Target, a HAD domain-containing protein from Phaeodactylibacter xiamenensis: MDKIIFLDLDGVLINPFPAWKPDEEDRDGYARFNPDCTAHLRTLLEAYPALKIVISSSRRVGKSLEELEAIFAFRGIKNKVIGKIPEPGEQYLSRAEEIVQYVGQQGLRHFLILDDDRSLLQLPTAYAPYLVLTEYRAGFDEACLEKAIGIVEGWENKT

Starting binder, a 120-residue nanobody: QVQLQESGGGLVQAGGSLRLSCAASGSGFSVLVMGWYRQAPGKEREFVAGIDDLGDATYADSVKGRFTISRDNDTVYLQMNSLKPEDTAVYYCAALVADYLRGGEFTGYWGQGTQVTVSS

In silico complex, binder last:
């Protein structure tokens, strides 16, 4: 059974730092990811090969899974993106509602959430231990990586 | 959706001062970072100074101690003191916003640029 990272992009892998130019693109024509944050994600995925990615970012809208996989593969993260949260329908769902719905529909037991959206502090109490809330200026920094590792290690100790 | 209006450029003698300002206008966004870049003829656009929504400022090494960035809501200012001929460039206001029309996606915007010329 796959173990899931719900992955946001803006504020997680795409973040400002004072020298970062607005609208900077990588050679594939898509937004440049912060290289340190991306390296931390690679470290996590290499340490725990059962981890897979479901894209929760608004950037998933209008992109096929193949396009999303290509974006990540270009940046050195291959064969890890296995899905995306379904695109919004006519009924609006908050980010928290989208994640809770996905977890329920897929029957997920093991997941973590990498996101900078502070509204996620309002997730149901059962979800709170699995949230790695980034600070958008730093993104998925070393402290966030350590927290993610702690969550993953903790799955084997949960009832 | 977001427009950046720069002002304050011009011609000044070496050792002089100028103050640049830039206002972000529009709706449907939250301004995360504002700052200034500059481009001299034949050179790439380079970072000068930036300030985030907590007021934390960062400066390029070449301007530290001479330039001060400050921010009042969605307006950013660059006080440039002890100007040198090497500071001659077009100065561009830049903003990074969370764009609510794009689901909170981070979107960058540039101003049109204002010329700063420092004569020796």
């Amino acid at each position: 059974m796959d173990k899931i990272i719900f992955l946001d992009l803006d504020g997680v892998l795409i973040n400002p730092f004072p020298a970062w130019k607005p609208d900077e693109e990588d050679r594939d024509g898509y937004a440049r990811f912060n290289p340190d944050c991306t390296a931390h994600l690679r470290t996590l995925l290499e340490a725990y090969p059962a981890l897979k990615i479901v894209i929760s970012s608004s950037r998933r809208v209008g992109k096929s899974l193949e396009e999303l996989e290509a974006i990540f593969a270009f940046r050195g993260i291959k064969n890890k993106v296995i899905g995306k949260i379904p695109e919004p329908g006519e009924q609006y769902l908050s980010r928290a509602e989208e994640i809770v719905q996905y977890v329920g529909q897929q029957g997920l037991r093991h997941f973590l959430i990498l996101d900078d959206d502070r509204s996620l502090l309002q997730l149901p109490t059962a979800y709170a231990p699995y949230l790695v809330l980034t600070e958008y200026r730093a993104g998925f920094d070393e402290a966030c990586l350590e927290k993610a590792i702690g969550i993953v290690e903790g799955w084997e100790n949960k009832t | 959706q977001v427009q950046l209006q720069e002002s304050g450029g011009g011609l000044v003698q070496a050792g002089g001062s100028l103050r640049l300002s830039c206002a972000a206008s529009g709706s449907g966004f939250s301004v995360l970072v504002m700052g200034w870049y500059r481009q001299a003829p034949g050179k790439e656009r380079e970072f000068v100074a930036g300030i985030d929504d907590l007021g934390d400022a960062t400066y390029a090494d070449s301007v530290k101690g001479r330039f001060t960035i400050s921010r009042d809501n969605d307006t950013v200012y660059l006080q440039m003191n002890s100007l040198k001929p090497e500071d001659t460039a077009v100065y561009y206001c830049a903003a990074l916003v969370a764009d609510y029309l794009r689901g909170g996606e981070f979107t960058g915007y540039w101003g049109q640029g204002t010329q700063v010329t420092v004569s020796s």

The site is mostly loops: target D10 and G11, a proline-rich stretch from I14 to D23 that includes W20, then D116 and E135 to R137. A helix adds target S58 and R59. Numbering runs sequentially along each chain, not by an antibody scheme.

All structures and binding effects here are computed, not measured, and may be mistaken. Each mutant is compared with the parent, the best design so far.

Binder L96, in CDR3, rests against target P16 and W20. What does L96W do?

Result: By the model, the mutant is more likely to bind, and it becomes the parent. W96 keeps both contacts and also reaches target I14, N15 and P22. Its broad ring probably covers more of this loop, whose prolines make good partners for aromatic side chains.

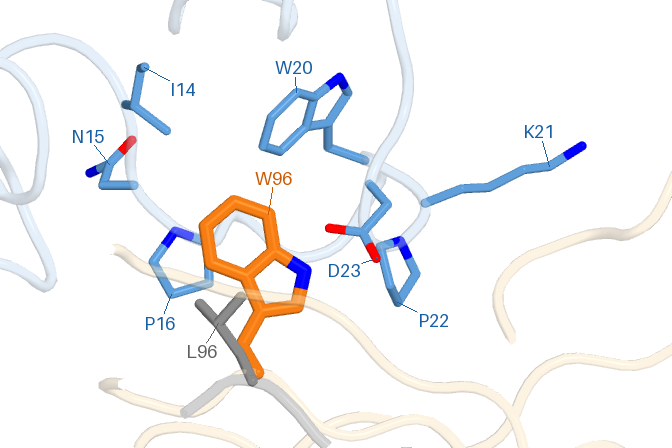
L96W beside target P16, W20 and P22, with the old side chain gray, the new one orange and the target residues blue. The close-ups each come from a single predicted structure, whose polar contacts are dashed; the text follows the consensus of the predictions, so the two can differ.

Binder T58, in CDR2, has no stable contact, W96 lies along the target's proline-rich loop, and E105, in CDR3, forms a salt bridge with target R59. How do T58K, W96I and E105R fare together?

Result: The model makes binding more likely, so all three swaps carry forward. K58 meets target W20, I96 touches P16 and P22, and R105 lies against R59 despite their like charges. In the binder's framework, F47 gains target W20, and Y37 gains hydrogen bonds to the backbone of A19 and K21. A closer fit around W20 may outweigh the lost salt bridge, though no single swap can be credited.

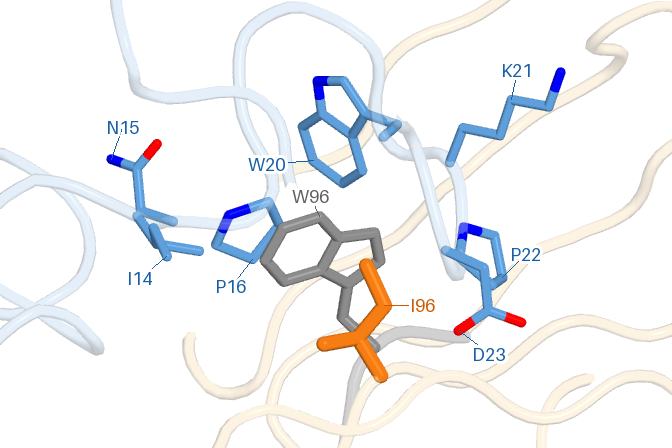
W96I with target P16, W20 and P22.

Binder K58 touches target W20, R105 touches target R59, and T107, in CDR3, has no regular partner. What follows from K58T, R105E and T107L?

Result: This mutant is less likely to bind, by the model, and the parent stays. E105 restores the salt bridge, but T58 only grazes target A19 and L107 finds no lasting contact. Pairing charges at target R59 apparently does not make up for the other changes.

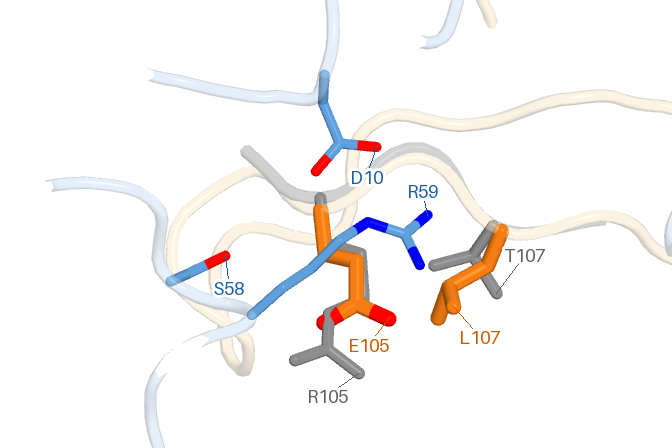
R105E and T107L with target D10, S58 and R59.

Binder D56, in CDR2, grazes target W20. In CDR3, F106 nestles against target D10, G11, N15 and Y136 while its backbone hydrogen-bonds to D10 and R59, and the backbone of G108 bonds to target D23. What happens with D56S, F106R and G108S?

Result: The model finds binding far less likely and cannot place the binder reliably, so there are no new contacts to read. Replacing a well-packed ring with a charge is a plausible cause, as is losing glycine's backbone freedom.

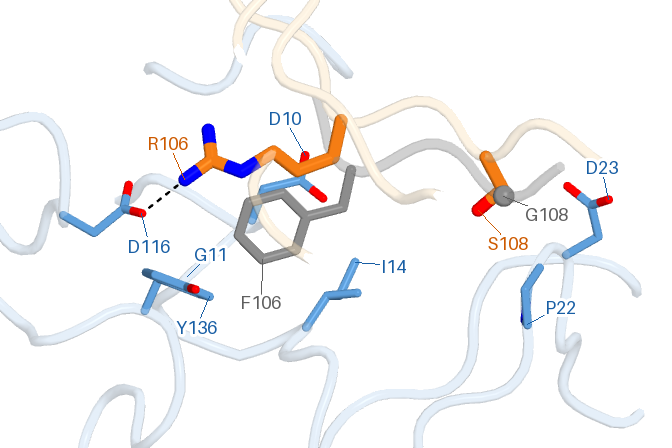
F106R and G108S with target D10, G11, D23 and Y136.

Binder D56 skims target W20, R105 adjoins target R59, and F106 sits among target D10, G11, N15 and Y136. What about D56E, R105Y and F106Y?

Result: Binding is less likely, by the model. E56 has no stable contact, and Y105 stays against target R59. Y106 hydrogen-bonds to target D116 but gives up N15, Y136 and its backbone bonds. The added hydroxyl may draw the ring out of its seat.

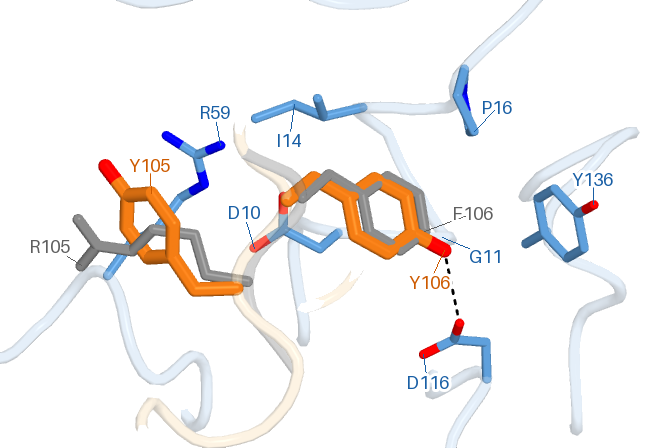
F106Y and R105Y with target D10, R59, D116 and Y136.

Binder L32, in CDR1, holds target Y136 through packing and a backbone hydrogen bond. L54, in CDR2, leans on target R137, and R105 on target R59. How does a mutant with L32F, L54Y and R105K compare?

Result: In the model it is far less likely to bind. F32 adds target P16 but loses the backbone bond, Y54 stays on R137, and K105 touches D10 as well as R59. Binder V33 and F47 both leave target W20, and binder D56 takes over from D53 in the salt bridge to R137. The larger rings may shift the whole binder.

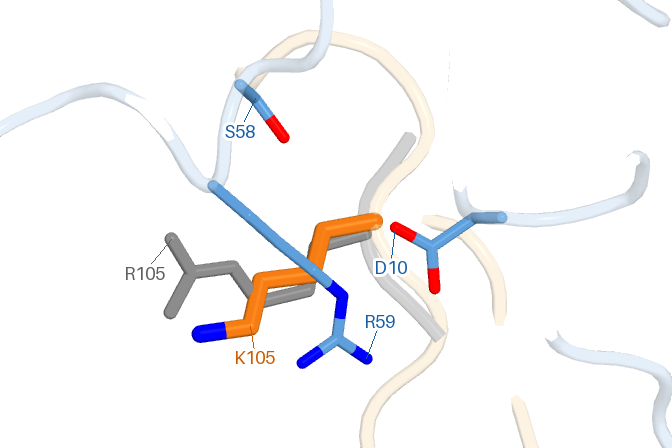
R105K with target D10, S58 and R59.

Binder L32 contacts target Y136, while I51, in CDR2, only brushes target W20. What is the effect of L32V with I51R?

Result: The pair leaves the design far less likely to bind, by the model. V32 touches target F17 and Y136 without the backbone bond, and R51 still only brushes W20. Binder F47 loses target W20, and Y37 loses its bonds to A19 and K21. Either the shorter, branched valine or the new charge could be unsettling the fit.

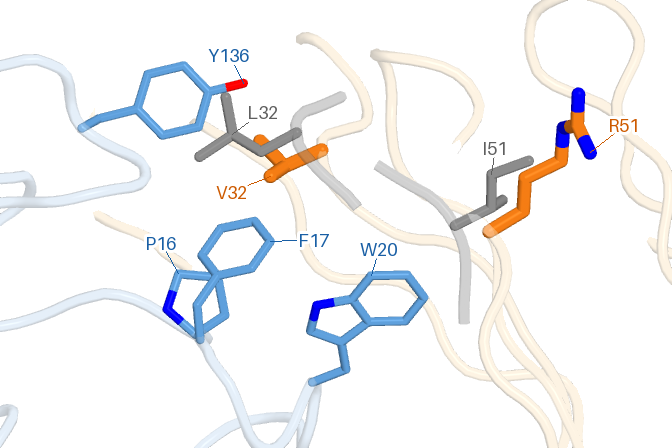
L32V and I51R with target F17, W20 and Y136.

Binder D52, in CDR2, makes glancing contact with target W20, Y136 and R137. What does D52T do alone?

Result: According to the model, binding becomes far less likely. T52 settles against target P18 and R137, while binder V33, F47 and K58 all lose W20, the latter two moving to P18. The cost seems to lie in this shift away from the tryptophan.

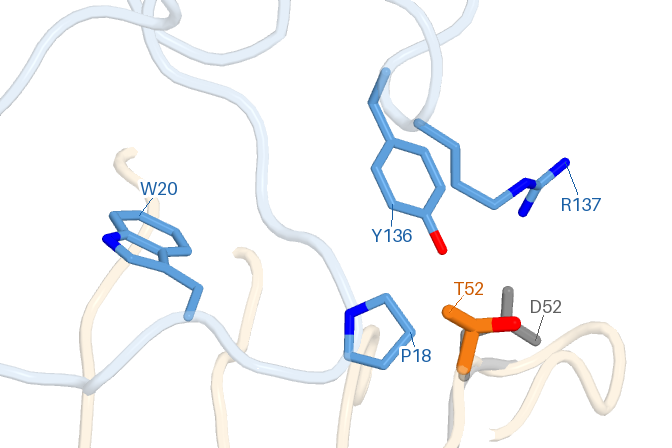
D52T with target P18, W20, Y136 and R137.

In CDR3, binder A94 touches target P22, and the backbone of R102 hydrogen-bonds to target S58. Where do A94L and R102K lead?

Result: The model rates this mutant far less likely to bind. Both positions keep their contacts, but binder W110 loses target P22, and the hydrogen bonds from binder Y37 to target K21 and from binder F106 to target R59 disappear. Leucine's branched end may crowd its neighbours, although R102K could share the blame.

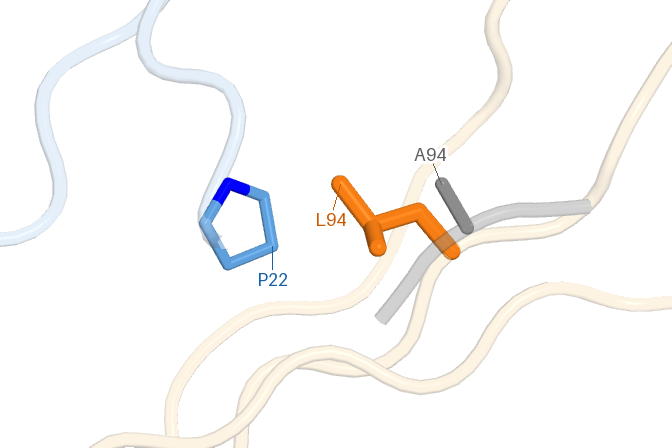
A94L with target P22.

Binder D52 lightly touches target W20, Y136 and R137, and F106 fits against target D10, G11, N15 and Y136. What comes of D52H and F106M?

Result: By the model, they make binding far less likely. H52 meets target F17 and R137, and binder K58 loses W20. M106 keeps the backbone bonds but trades target G11 and N15 for P16. A flexible chain may fill this spot less well than a flat ring, though the histidine could also be responsible.

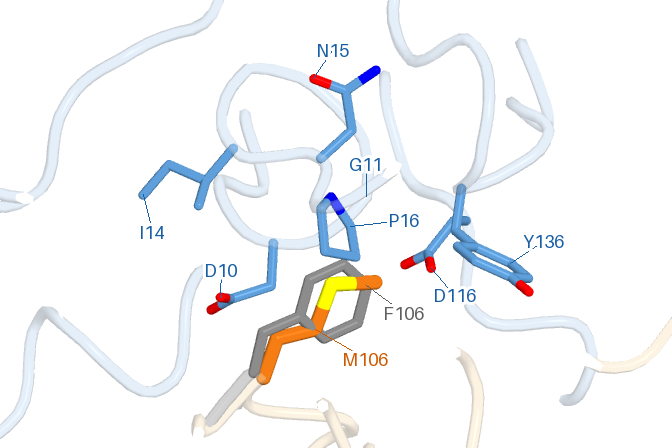
F106M with target D10, G11, N15, P16 and Y136.

Binder L54 rests on target R137, and F106 spans target D10, G11, N15 and Y136. How do L54Y and F106Y turn out?

Result: The mutant is less likely to bind in the model. Y54 gains a hydrogen bond to target E135 and Y106 one to D116, yet Y106 leaves N15 and Y136, and binder K58 leaves W20. The new polar bonds apparently do not repay the lost packing.

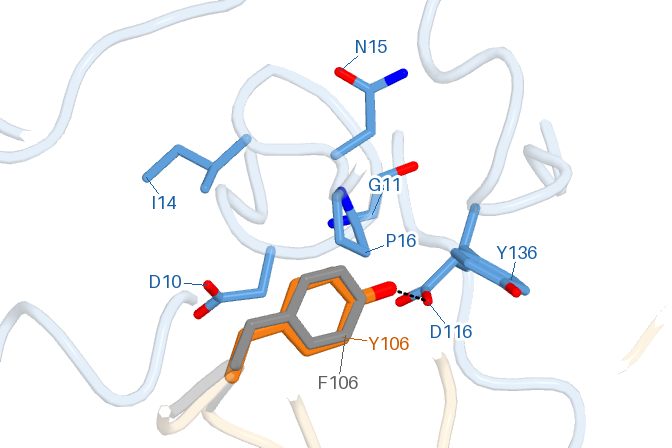
F106Y with target D10, G11, D116 and Y136.

Binder K58 lies on target W20, and R105 lies next to target R59. What if K58E and R105E reverse both charges?

Result: The model judges binding less likely. E105 forms a salt bridge with target R59, but E58 moves to P18. Binder V33 and F47 lose target W20, and L32 loses its bond to Y136. Lysine's long, positive side chain probably suits the tryptophan ring better than glutamate does.

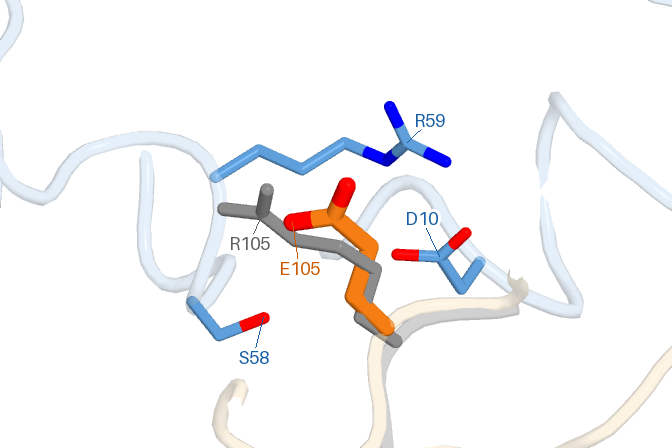
R105E with target D10, S58 and R59.

Binder A94 presents only a methyl group to target P22. What does A94M change?

Result: This mutant is more likely to bind, by the model, and is the new parent. M94 still touches target P22. Binder K58 gains a hydrogen bond to the backbone of target P18, while Y37 loses its bond to K21. Unbranched methionine may fill space without displacing binder W110, which lost its contact in the leucine mutant.

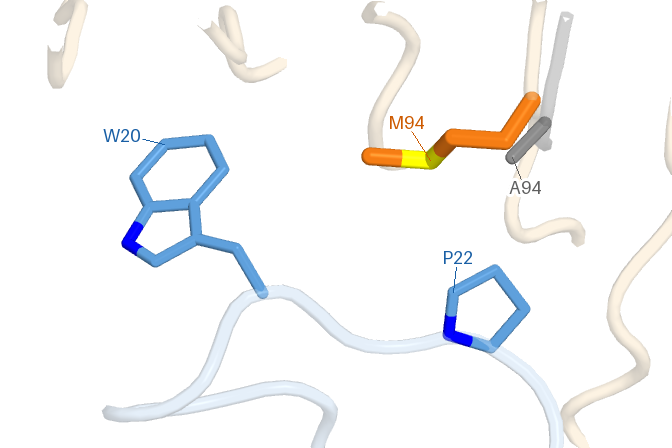
A94M with target W20 and P22.

In this parent, binder D52 presses on target W20 and forms a salt bridge with R137, while T107 just reaches target D23. What do D52T and T107K do?

Result: Binding is far less likely, the model indicates. T52 moves to target F17 and P18, and K107 has no steady partner. Binder V33 and F47 lose target W20, suggesting the same slippage seen with D52T alone.

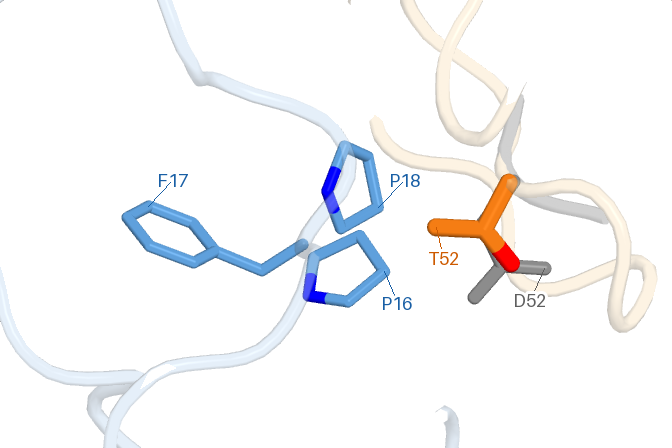
D52T with target P16, F17 and P18, the old binder laid onto the new pose.

Binder A57, in CDR2, has no consistent contact, and T107 skims target D23. How do A57T and T107K perform?

Result: The model has this mutant less likely to bind. T57 brushes target W20, and K107 forms a salt bridge with D23. Binder D52 also gains target F17, and F106 gains P16. These contacts do not explain the decline.

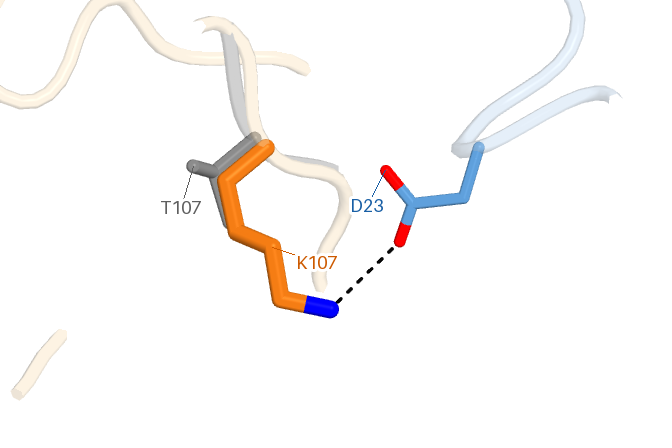
T107K with target D23.

Binder D52 engages target W20 and R137, while A57 has no regular partner. What happens when D52T is paired with A57T?

Result: By the model, the mutant is more likely to bind, and both swaps are kept. T52 gives up the salt bridge but lies against target F17, W20 and R137, with T57 grazing W20. T57 may help hold the pose in which T52 reaches the tryptophan, something it missed in both earlier D52T mutants.

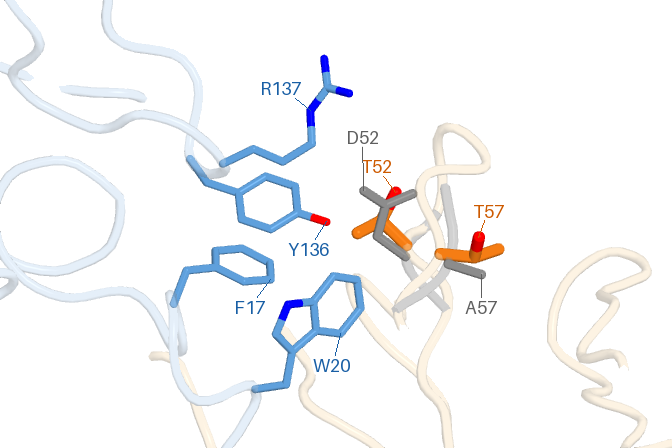
D52T and A57T with target F17, W20, Y136 and R137.

That mutant is the best overall. It differs from the start by D52T, A57T, T58K, A94M, L96I and E105R, and the model finds it far more likely to bind, with a confidently predicted interface.

Final binder: QVQLQESGGGLVQAGGSLRLSCAASGSGFSVLVMGWYRQAPGKEREFVAGITDLGDTKYADSVKGRFTISRDNDTVYLQMNSLKPEDTAVYYCMAIVADYLRGGRFTGYWGQGTQVTVSS

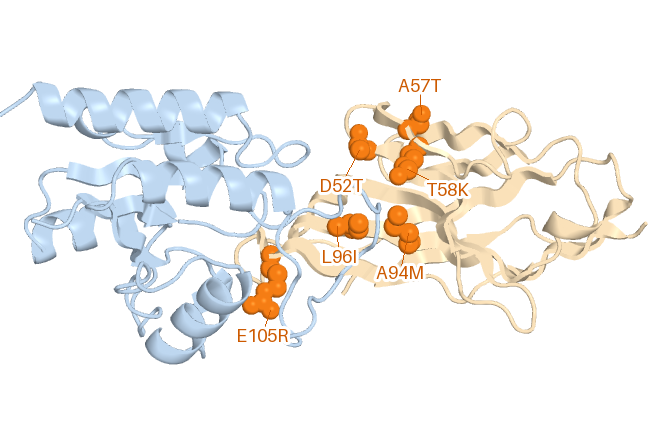
The whole final complex, with the target pale blue, the binder pale orange and the side chains that differ from the start as orange spheres.

The predictions favor a binder that surrounds target W20, here with V33, F47, T52 and K58, while Y37 hydrogen-bonds to its backbone. Lysine suits binder position 58, and threonine at 52 is favored only alongside T57. Target P16 and P22 call for hydrophobic partners, supplied by binder I96 and W110. Nearby, methionine is preferred at binder position 94, although it is not among the final design's main contacts.

Across the site, the favored binder keeps L32 and its backbone bond to target Y136, with D53 also bonding to that tyrosine and L54 and D56 meeting target R137. It keeps phenylalanine at 106 against target D10, G11, N15 and Y136: every mutant that replaces it is predicted to do worse, though always with other swaps present. The backbones of binder R102 and G108 tie CDR3 to target S58 and D23. Arginine at binder position 105 is compatible with target R59, but its own contribution is never isolated.

The predictions argue against swaps that pull binder V33 and F47 off target W20 or break the backbone bond of binder L32. They also argue against giving up packing for a new salt bridge or hydrogen bond to target R59, D116 or E135.